# Mutating an antibody Fv against a nucleoside diphosphate kinase regulator

The target was a nucleoside diphosphate kinase regulator from Alphaproteobacteria: MMNTQNQNPKNTEDPPVLLDATQMERLYGMAESLSVREPDVAEQLLNELNRAAVVAPGDLPHGVVTIGSSVTYFDETSQSEKTVTVVLPTDANIASQRISVLTPIGAALIGLAEGSAINWQTRNGEVRKLTITRVSPPGSDQV

The starting Fv, numbered sequentially along each chain, was: VH: QVQLKQSDAELVKPGASVKISCKASGYSTTYYQIHWVKQKPEQGLDWIGYIRLRSGKSKYNEKFKDKVTLTADKSSSTASMHLNSLTSEDSAVYFCKRENNYYFYWGQGTTLTVSS VL: DILMTQSHKFMSTSVGDRVSITCKASQDIINPPAWYQQKPGRSPKVLIYSASNRYTGVPDRFTGSGSGTDFTLTISNVQSEDLTDYFCQQKNGFLQTFGVGTKLELK

Structure prediction before any mutation:
């Protein structure tokens, strides 16, 4: 049988999620501090972190999205590429394409590697497929 | 390697209470959810609930919320399931498990026998 | 809650055959299911995760497929040790549900 899973937009594979221990502790602590005021956001982030494998600091492979990474992805619905920088909420600025890790797209990208494809659900229930085509490390900026 | 070691089999009388424990070992164990599953002989698996080892926060299947209490001790990386007011319907093998999309760890199971 | 239905509790097969075990979700699922094998007295063992990914150490005669609501575990070239129980499992948020299982028996 042919493997057609990449051709089926409703049942895409969950790609590996990889975090180093420093990023895991930071993100987990952020979720804990949100748990009283924004419990649904906290729960979503904690569930994403539950998907992750943790490696020692310094052992994260190149091309894995971390806080500060610039991520270029292809949106199959709009048929366009977009580049965003995934940042902490206090550093977010939509006008400069800096998105918080707490946004649905920021949370979906963290810990993923170049070449990963993911499905995510928009607010109106549509499922969209994104493919990560490039990850630049923190401080690298432009594509 | 992550391992989940469960406490030994229990034989108890109706009306009693019991604690079944699950000790997680390995790197970064406290970040993860420990899930509990019930399996009666010749029957399927029922998901009971989970607990996060670090915070002690838990979620329950409504079916079990009056029967089961989950607790966690993050210093020992141990989750515990407390069952109250035992009846013969509680006789089962109970599993703890920890999984994400790439790692699937199950404890060895703890057999609970409630015998009048 | 999402129900996972395995339509056959029992399936008969012969060593060397190809068999397909099905699991149907009550609604479309975003998190594709896992497939487990369980031998008597043992913990469940994952075979397939995310509908189609073979777990480490699982023989390549086990394949998973499916999308939407319909998922299939296929065992090609059935071996005698494969004559045991198989079930699917899905997650929706924190909730987990399991199929009731399919026992594969010798014909």
């Amino acid at each position: 049988m042919m493997n057609t899973q990449n051709q089926n937009p409703k049942n895409t594979e969950d790609p590996p999620v990889l975090l180093d221990a420093t990023q895991m502790e930071r993100l987990y602590g952020m979720a804990e501090s949100l748990s009283v005021r924004e419990p649904d956001v906290a729960e979503q982030l904690l569930n994403e972190l539950n998907r992750a494998a943790v490696v020692a600091p310094g052992d994260l492979p190149h091309g894995v999205v971390t806080i500060g990474s610039s991520v270029t992805y292809f949106d199959e619905t709009s048929q366009s590429e977009k580049t965003v920088t995934v940042v902490l909420p206090t550093d977010a600025n939509i006008a400069s394409q800096r998105i918080s890790v707490l946004t649905p797209i920021g949370a979906a990208l963290i810990g993923l590697a170049e070449g990963s494809a993911i499905n995510w659900q928009t607010r109106n229930g549509e499922v969209r497929k994104l493919t990560i085509t490039r990850v630049s490390p923190p401080g690298s900026d432009q594509v | 390697q992550v391992q989940l070691k469960q406490s030994d089999a229990e034989l108890v009388k109706p009306g009693a209470s019991v604690k079944i424990s699950c000790k997680a070992s390995g790197y970064s164990t406290t970040y993860y959810q420990i899930h509990w599953v019930k399996q009666k002989p010749e029957q399927g698996l029922d998901w009971i609930g989970y607990i996060r080892l670090r915070s002690g926060k838990s979620k329950y299947n409504e079916k079990f919320k009056d029967k089961v209490t989950l607790t966690a001790d993050k210093s020992s990386s141990t989750a515990s399931m407390h069952l109250n007011s035992l009846t013969s319907e509680d006789s089962a093998v109970y599993f703890c498990k920890r999984e994400n999309n790439y790692y699937f760890y199950w404890g060895q199971g703890t057999t609970l026998t409630v015998s009048s | 809650d999402i129900l996972m239905t395995q339509s056959h509790k029992f399936m008969s097969t012969s060593v060397g055959d190809r068999v397909s075990i099905t699991c149907k979700a009550s609604q479309d699922i975003i998190n594709p299911p896992a497939w487990y094998q369980q031998k008597p007295g043992r913990s469940p063992k994952v075979l397939i995760y995310s509908a189609s990914n073979r777990y480490t150490g699982v023989p390549d005669r086990f394949t998973g497929s499916g999308s939407g609501t319909d998922f299939t575990l296929t065992i090609s070239n059935v071996q005698s040790e494969d004559l045991t129980d198989y079930f699917c499992q899905q997650k929706n948020g924190f909730l987990q549900t399991f199929g009731v299982g399919t026992k594969l028996e010798l014909k």

Every structure and binding outcome here came from computation rather than experiment.

## Heavy Y32I + Y103F

The predicted consequence of heavy Y32I + Y103F was weakened binding. In the starting design, heavy Y32 in CDR-H1 lay against target N50 and hydrogen-bonded to the backbone of target A52, while heavy Y103 in CDR-H3 rested on target A53. Neither new side chain had a hydroxyl, and isoleucine also gave up the ring. The variant could not be placed reliably on the target, and I could not divide the blame between its mutations. The starting design remained the parent.

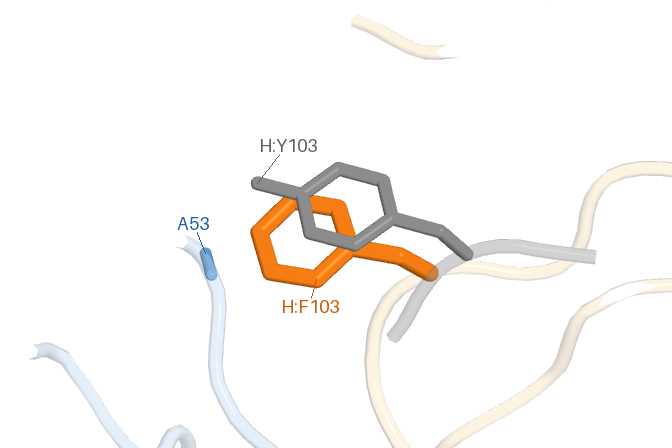
Heavy Y103F beside target A53, with the old side chain gray, the new one orange and target residues blue. Dashes in these pictures mark polar contacts in a single prediction; some don't hold up in repeat predictions, and the text doesn't count them.

## Heavy Q33K + light D28N

The way I read the prediction, heavy Q33K + light D28N was a gain for binding. Heavy Q33 in CDR-H1 had packed against target N50 and hydrogen-bonded to it through the backbone. Lysine kept both contacts and added a hydrogen bond to target N47, one helical turn away. Light position 28 in CDR-L1 made no lasting contact in either form. The lysine's longer reach was the likelier explanation, although the pair was not separated. Both mutations went into the new parent.

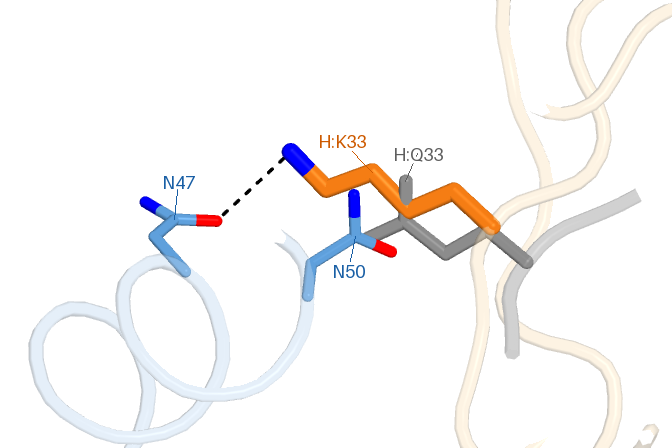
Heavy Q33K with target N47 and N50.

## Heavy R52K + Y103L

With heavy R52K + Y103L on the binder, predicted binding fell far below the parent's. Heavy R52 in CDR-H2 had done three jobs along one target helix: a salt bridge with E43, packing on L46 and a hydrogen bond to N47. Lysine kept the charge but lacked the broad guanidinium group that can serve several partners at once. Leucine, meanwhile, replaced the ring beside target A53. No dependable binding arrangement emerged, and either mutation could have been responsible. Neither was kept.

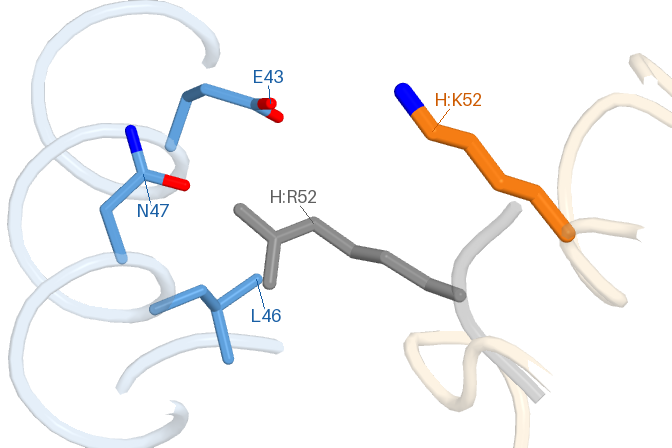
Heavy R52K with target E43, L46 and N47.

## Heavy R52W

Heavy R52W was expected to lower affinity for the target. Tryptophan still covered target L46 and also lay against target N50, but the salt bridge to E43 and the hydrogen bond to N47 were gone. Nearby heavy Y50 lost its own hydrogen bond to target E43. I inferred that nonpolar packing could not repay the loss of this polar network. The arginine stayed.

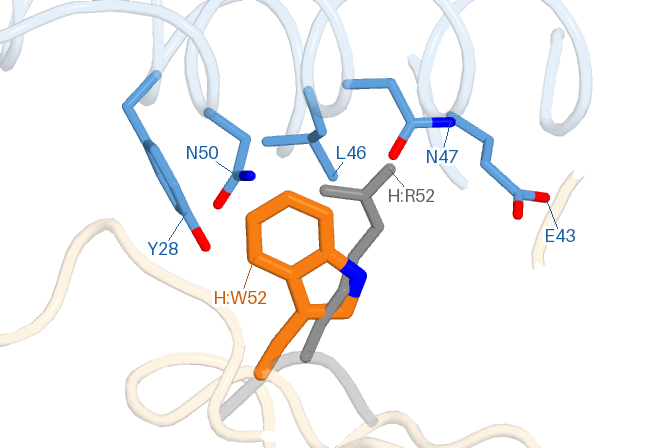
Heavy R52W with target Y28, E43, L46, N47 and N50.

## Heavy N100L

When heavy N100L was introduced, the computed verdict was severe impairment. Heavy N100 in CDR-H3 had packed on target R51 and hydrogen-bonded to its backbone, at the end of the helix. Leucine is similar in size, but its side chain cannot form hydrogen bonds. The variant had no trustworthy placement, so I could only infer that the exposed target backbone needed a polar partner. The parent was unchanged.

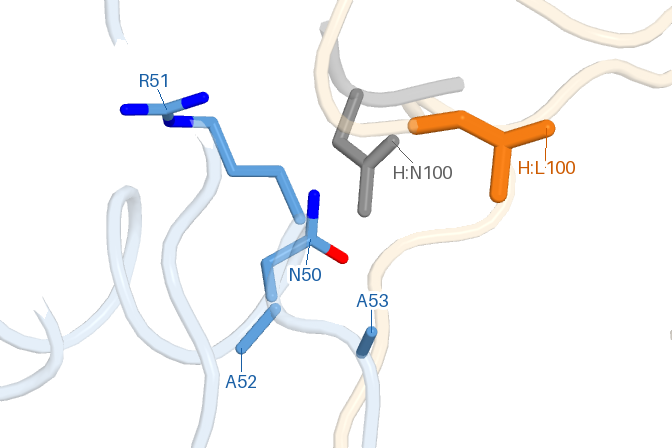
Heavy N100L with target N50, R51, A52 and A53.

## Heavy T29S + L53P

Variant heavy T29S + L53P behaved as an improved binder in the model. Neither position, 29 in CDR-H1 or 53 in CDR-H2, touched the target consistently before or after. The gains appeared elsewhere: heavy K57 formed a salt bridge with target E43, and heavy N101 packed against target R51. Proline restricts the backbone and may have steadied the loop between heavy R52 and R54, but that was a guess, and the serine could also have contributed. This variant became the parent.

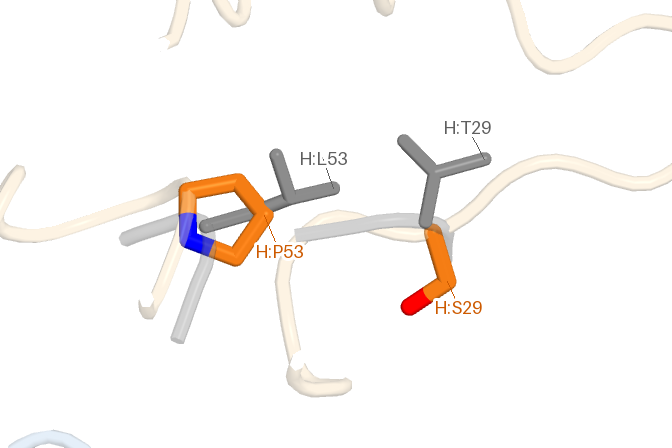
Heavy T29S and L53P, with no target residue close enough to be drawn.

## Heavy R52H + N100D

The modelled consequence of heavy R52H + N100D was greatly weakened binding. Histidine, shorter and mostly uncharged, was a poor candidate to inherit the arginine's contacts with target E43, L46 and N47. In this parent, heavy N100 packed on target R51 and hydrogen-bonded to the backbone of A52. Aspartate kept its shape but could not donate a side-chain hydrogen bond. Both changes may have hurt, though the complex was too uncertain to tell. Both were discarded.

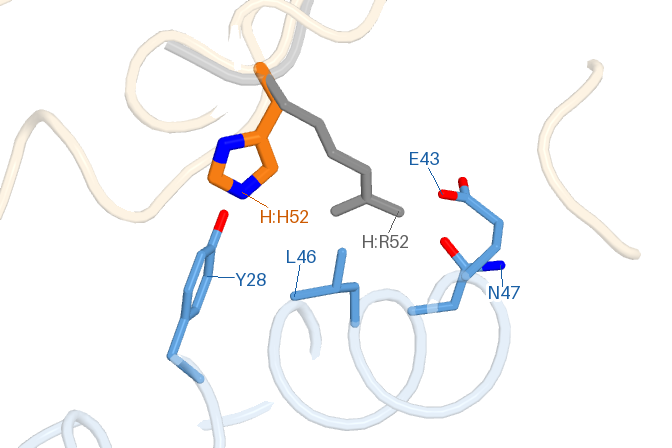
Heavy R52H, with the variant laid onto the parent's pose, beside target Y28, E43, L46 and N47.

## Heavy R52L + R54L

As I saw it, heavy R52L + R54L was a major loss for predicted binding. Heavy R54, also in CDR-H2, had addressed another target helix, forming salt bridges with E25 and E32 and packing on Y28 between them. The two leucines thus removed the positive charges facing three target glutamates, counting E43. That was a plausible reason why no convincing complex was found, though it did not reveal each arginine's share. The parent kept both.

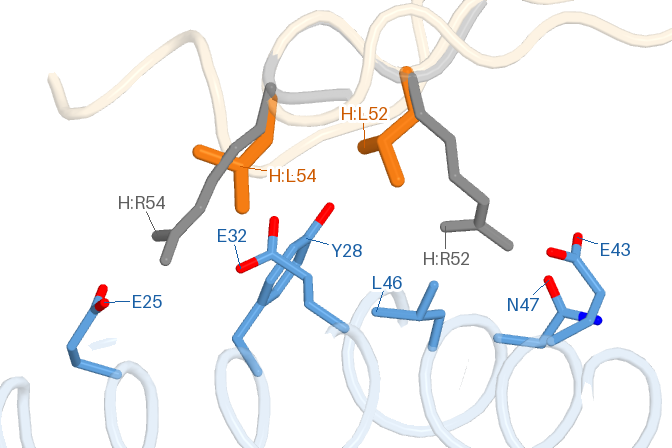
Heavy R52L and R54L, with the variant laid onto the parent's pose, beside target E25, Y28, E32, E43, L46 and N47.

## Heavy Y102A + light I30S

With heavy Y102A + light I30S, computed binding was about flat against the parent. Heavy Y102 in CDR-H3 had rested on target P16, and alanine lost that contact. Light I30 in CDR-L1 had only grazed target Q121, and serine grazed Q7 instead. The binder shifted, bringing heavy S28 against target V54. The lost contacts were apparently modest or offset by the movement. The mutations were not carried forward.

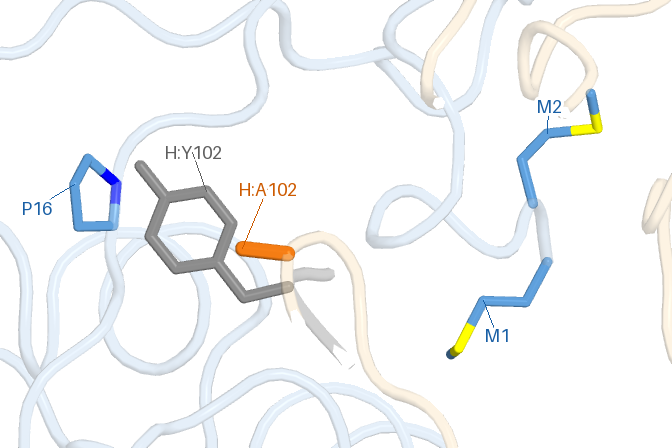
Heavy Y102A with target M1, M2 and P16.

## Heavy E99D + light Y49R

Heavy E99D + light Y49R was expected to leave affinity roughly intact. Heavy position 99 in CDR-H3 bonded to target N50 through its backbone, so shortening the side chain preserved that bond. In the framework, light Y49 had packed on target D14, whereas arginine formed a salt bridge with target E13.

The pose also moved. Heavy Y102 gained contacts with target E13 and the D14 backbone, and heavy N100 switched its backbone partner from target A52 to N50. However, heavy R54 lost target E32, and heavy N101 came off target R51. The gains and losses seemed to cancel, and the parent stayed.

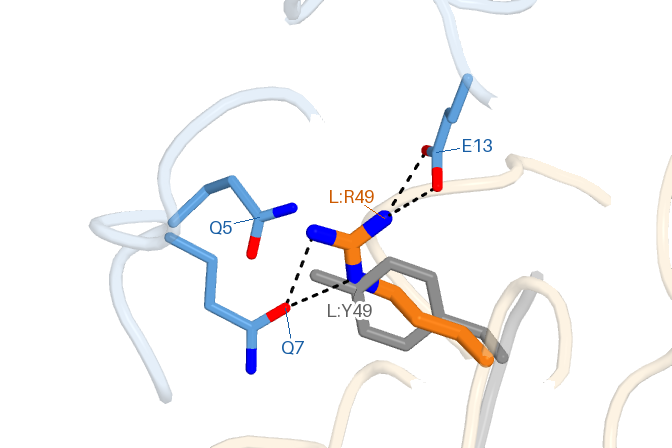
Light Y49R, with the old binder laid onto the new pose, beside target Q5, Q7 and E13.

## Heavy Y31V

When heavy Y31V was introduced, the predicted verdict was essentially no change. Heavy Y31 in CDR-H1 had packed on target M24, E25 and Y28 and hydrogen-bonded to E25. Valine retained only the packing on M24 and Y28. As the binder shifted, heavy S28 took over bonding to target E25, heavy Y27 reached target A56, and heavy N100 bonded to the target R51 backbone. Heavy R54 lost its bridge to target E32, and heavy N101 its packing on R51. A smaller hydrophobe seemed tolerable because neighbours compensated, but it was not adopted.

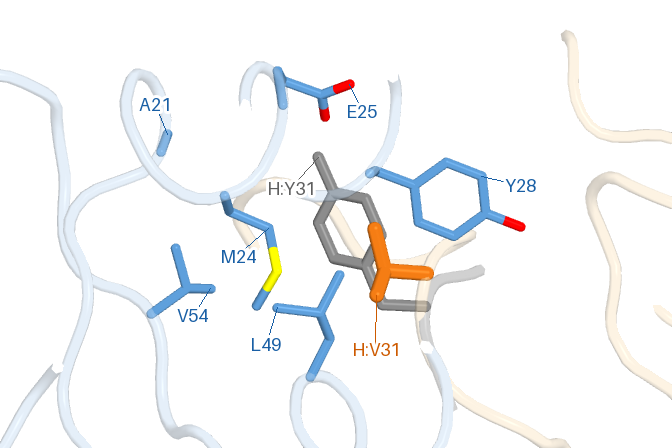
Heavy Y31V with target A21, M24, E25, Y28, L49 and V54.

## Heavy R54Y + Y102A

Variant heavy R54Y + Y102A behaved as a badly compromised binder in the prediction. Tyrosine at heavy 54 packed on target Y28 and E32 but replaced neither salt bridge, and alanine again gave up target P16. The pose shifted, breaking the bond from heavy Y31 to target E25 and the bridge from heavy K57 to target E43. Because Y102A had been tolerated in an earlier pair, I suspected R54Y. The variant was dropped.

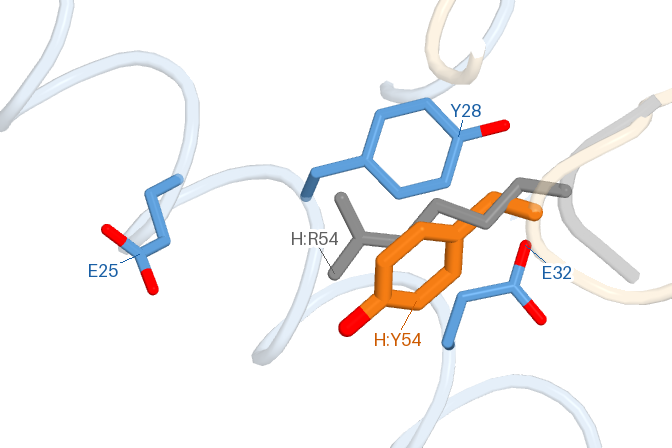
Heavy R54Y with target E25, Y28 and E32.

## Heavy R54Y

The computed consequence of heavy R54Y alone was sharply weakened binding. This time the complex could not be modelled with confidence. The substitution was therefore enough to cause a large loss without Y102A. A neutral ring could lie on target Y28, but I inferred that flanking E25 and E32 called for a positive charge. The parent kept its arginine.

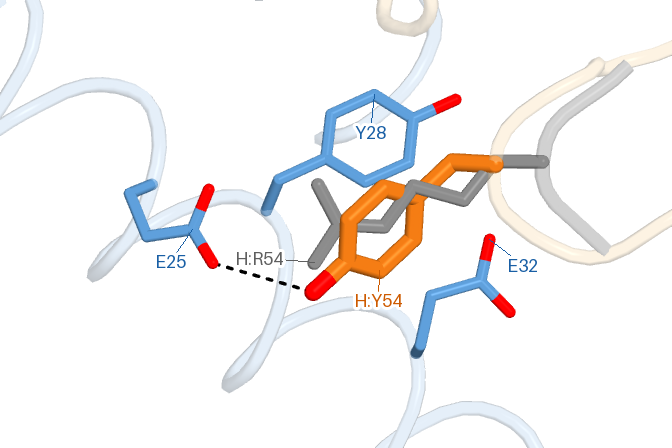
Heavy R54Y as a single mutation, with target E25, Y28 and E32.

## Heavy K33L

To my eye, heavy K33L was a loss for modelled binding. Leucine preserved the backbone hydrogen bond and packing with target N50 but lost the hydrogen bond to target N47. Light F94 came to rest against N47, apparently without making up the difference. Of glutamine, lysine and leucine, only lysine had made that bond, which supported my reading of the earlier Q33K pair. Lysine was retained.

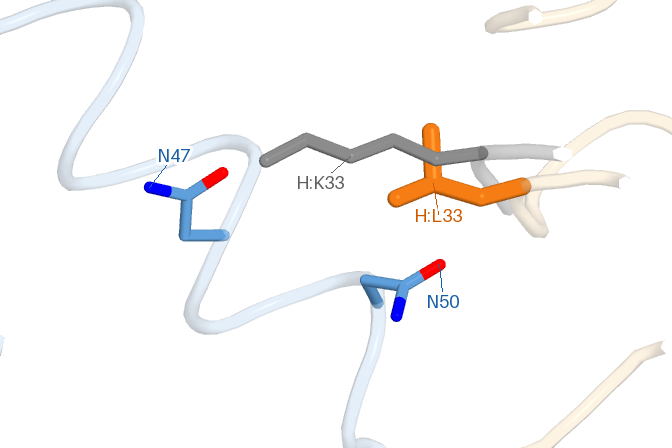
Heavy K33L with target N47 and N50.

## Heavy Y103E

With heavy Y103E on the binder, predicted binding rose far above the parent's. Tyrosine had only brushed target A53 in this parent, and glutamate did the same, so the residue's own contacts did not explain the result. The binder shifted: heavy S28 packed on target V54, heavy N100 on A52 and heavy Y102 on V17, while heavy K57 lost its bridge to E43. The benefit may have come indirectly, from how CDR-H3 settled. The mutation was kept.

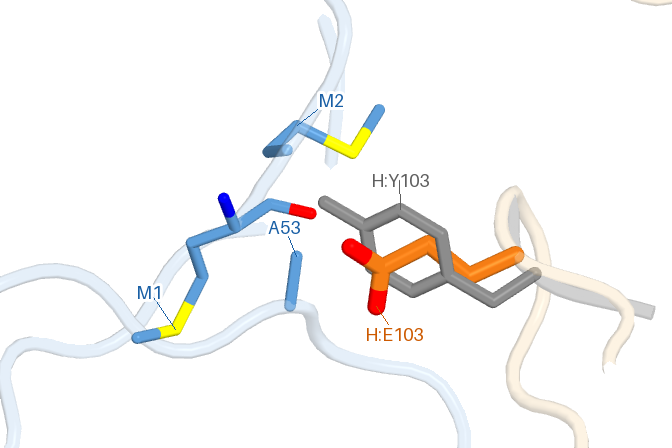
Heavy Y103E with target M1, M2 and A53.

## The resulting design and the target's preferences

That variant was the best overall, with a confidently modelled interface and far better predicted binding than the start. It carried heavy T29S + Q33K + L53P + Y103E + light D28N.

Its sequence was: VH: QVQLKQSDAELVKPGASVKISCKASGYSSTYYKIHWVKQKPEQGLDWIGYIRPRSGKSKYNEKFKDKVTLTADKSSSTASMHLNSLTSEDSAVYFCKRENNYEFYWGQGTTLTVSS VL: DILMTQSHKFMSTSVGDRVSITCKASQNIINPPAWYQQKPGRSPKVLIYSASNRYTGVPDRFTGSGSGTDFTLTISNVQSEDLTDYFCQQKNGFLQTFGVGTKLELK

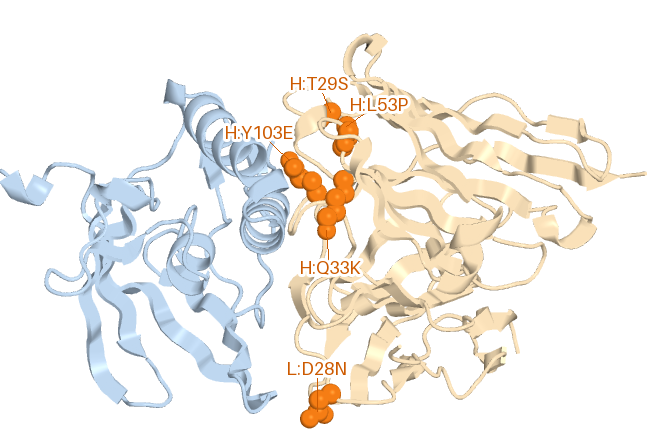
The whole final complex, with the target pale blue, the binder pale orange and side chains that differ from the start as orange spheres.

The predictions favored positive, hydrogen-bonding side chains facing two target helices: arginine at heavy 54 for E25, Y28 and E32, arginine at heavy 52 for E43, L46 and N47, and lysine at heavy 33 for N47 and N50. They also favored asparagine at heavy 100, against the target backbone at R51 and A52. Heavy Y32 and Y50 supplied further hydrogen bonds, though neither was tested alone.

There was more freedom at heavy 31, where valine sufficed to cover target M24 and Y28, and apparently at heavy 102 and the light-chain positions tried. Away from the main contacts, the models preferred glutamate to tyrosine at heavy 103, and serine and proline as a pair at heavy 29 and 53.

Above all, the predictions argued against trading the polar contacts at heavy 33, 52, 54 and 100 for aliphatic or aromatic bulk. Even where those replacements still packed against the target, computed binding fell.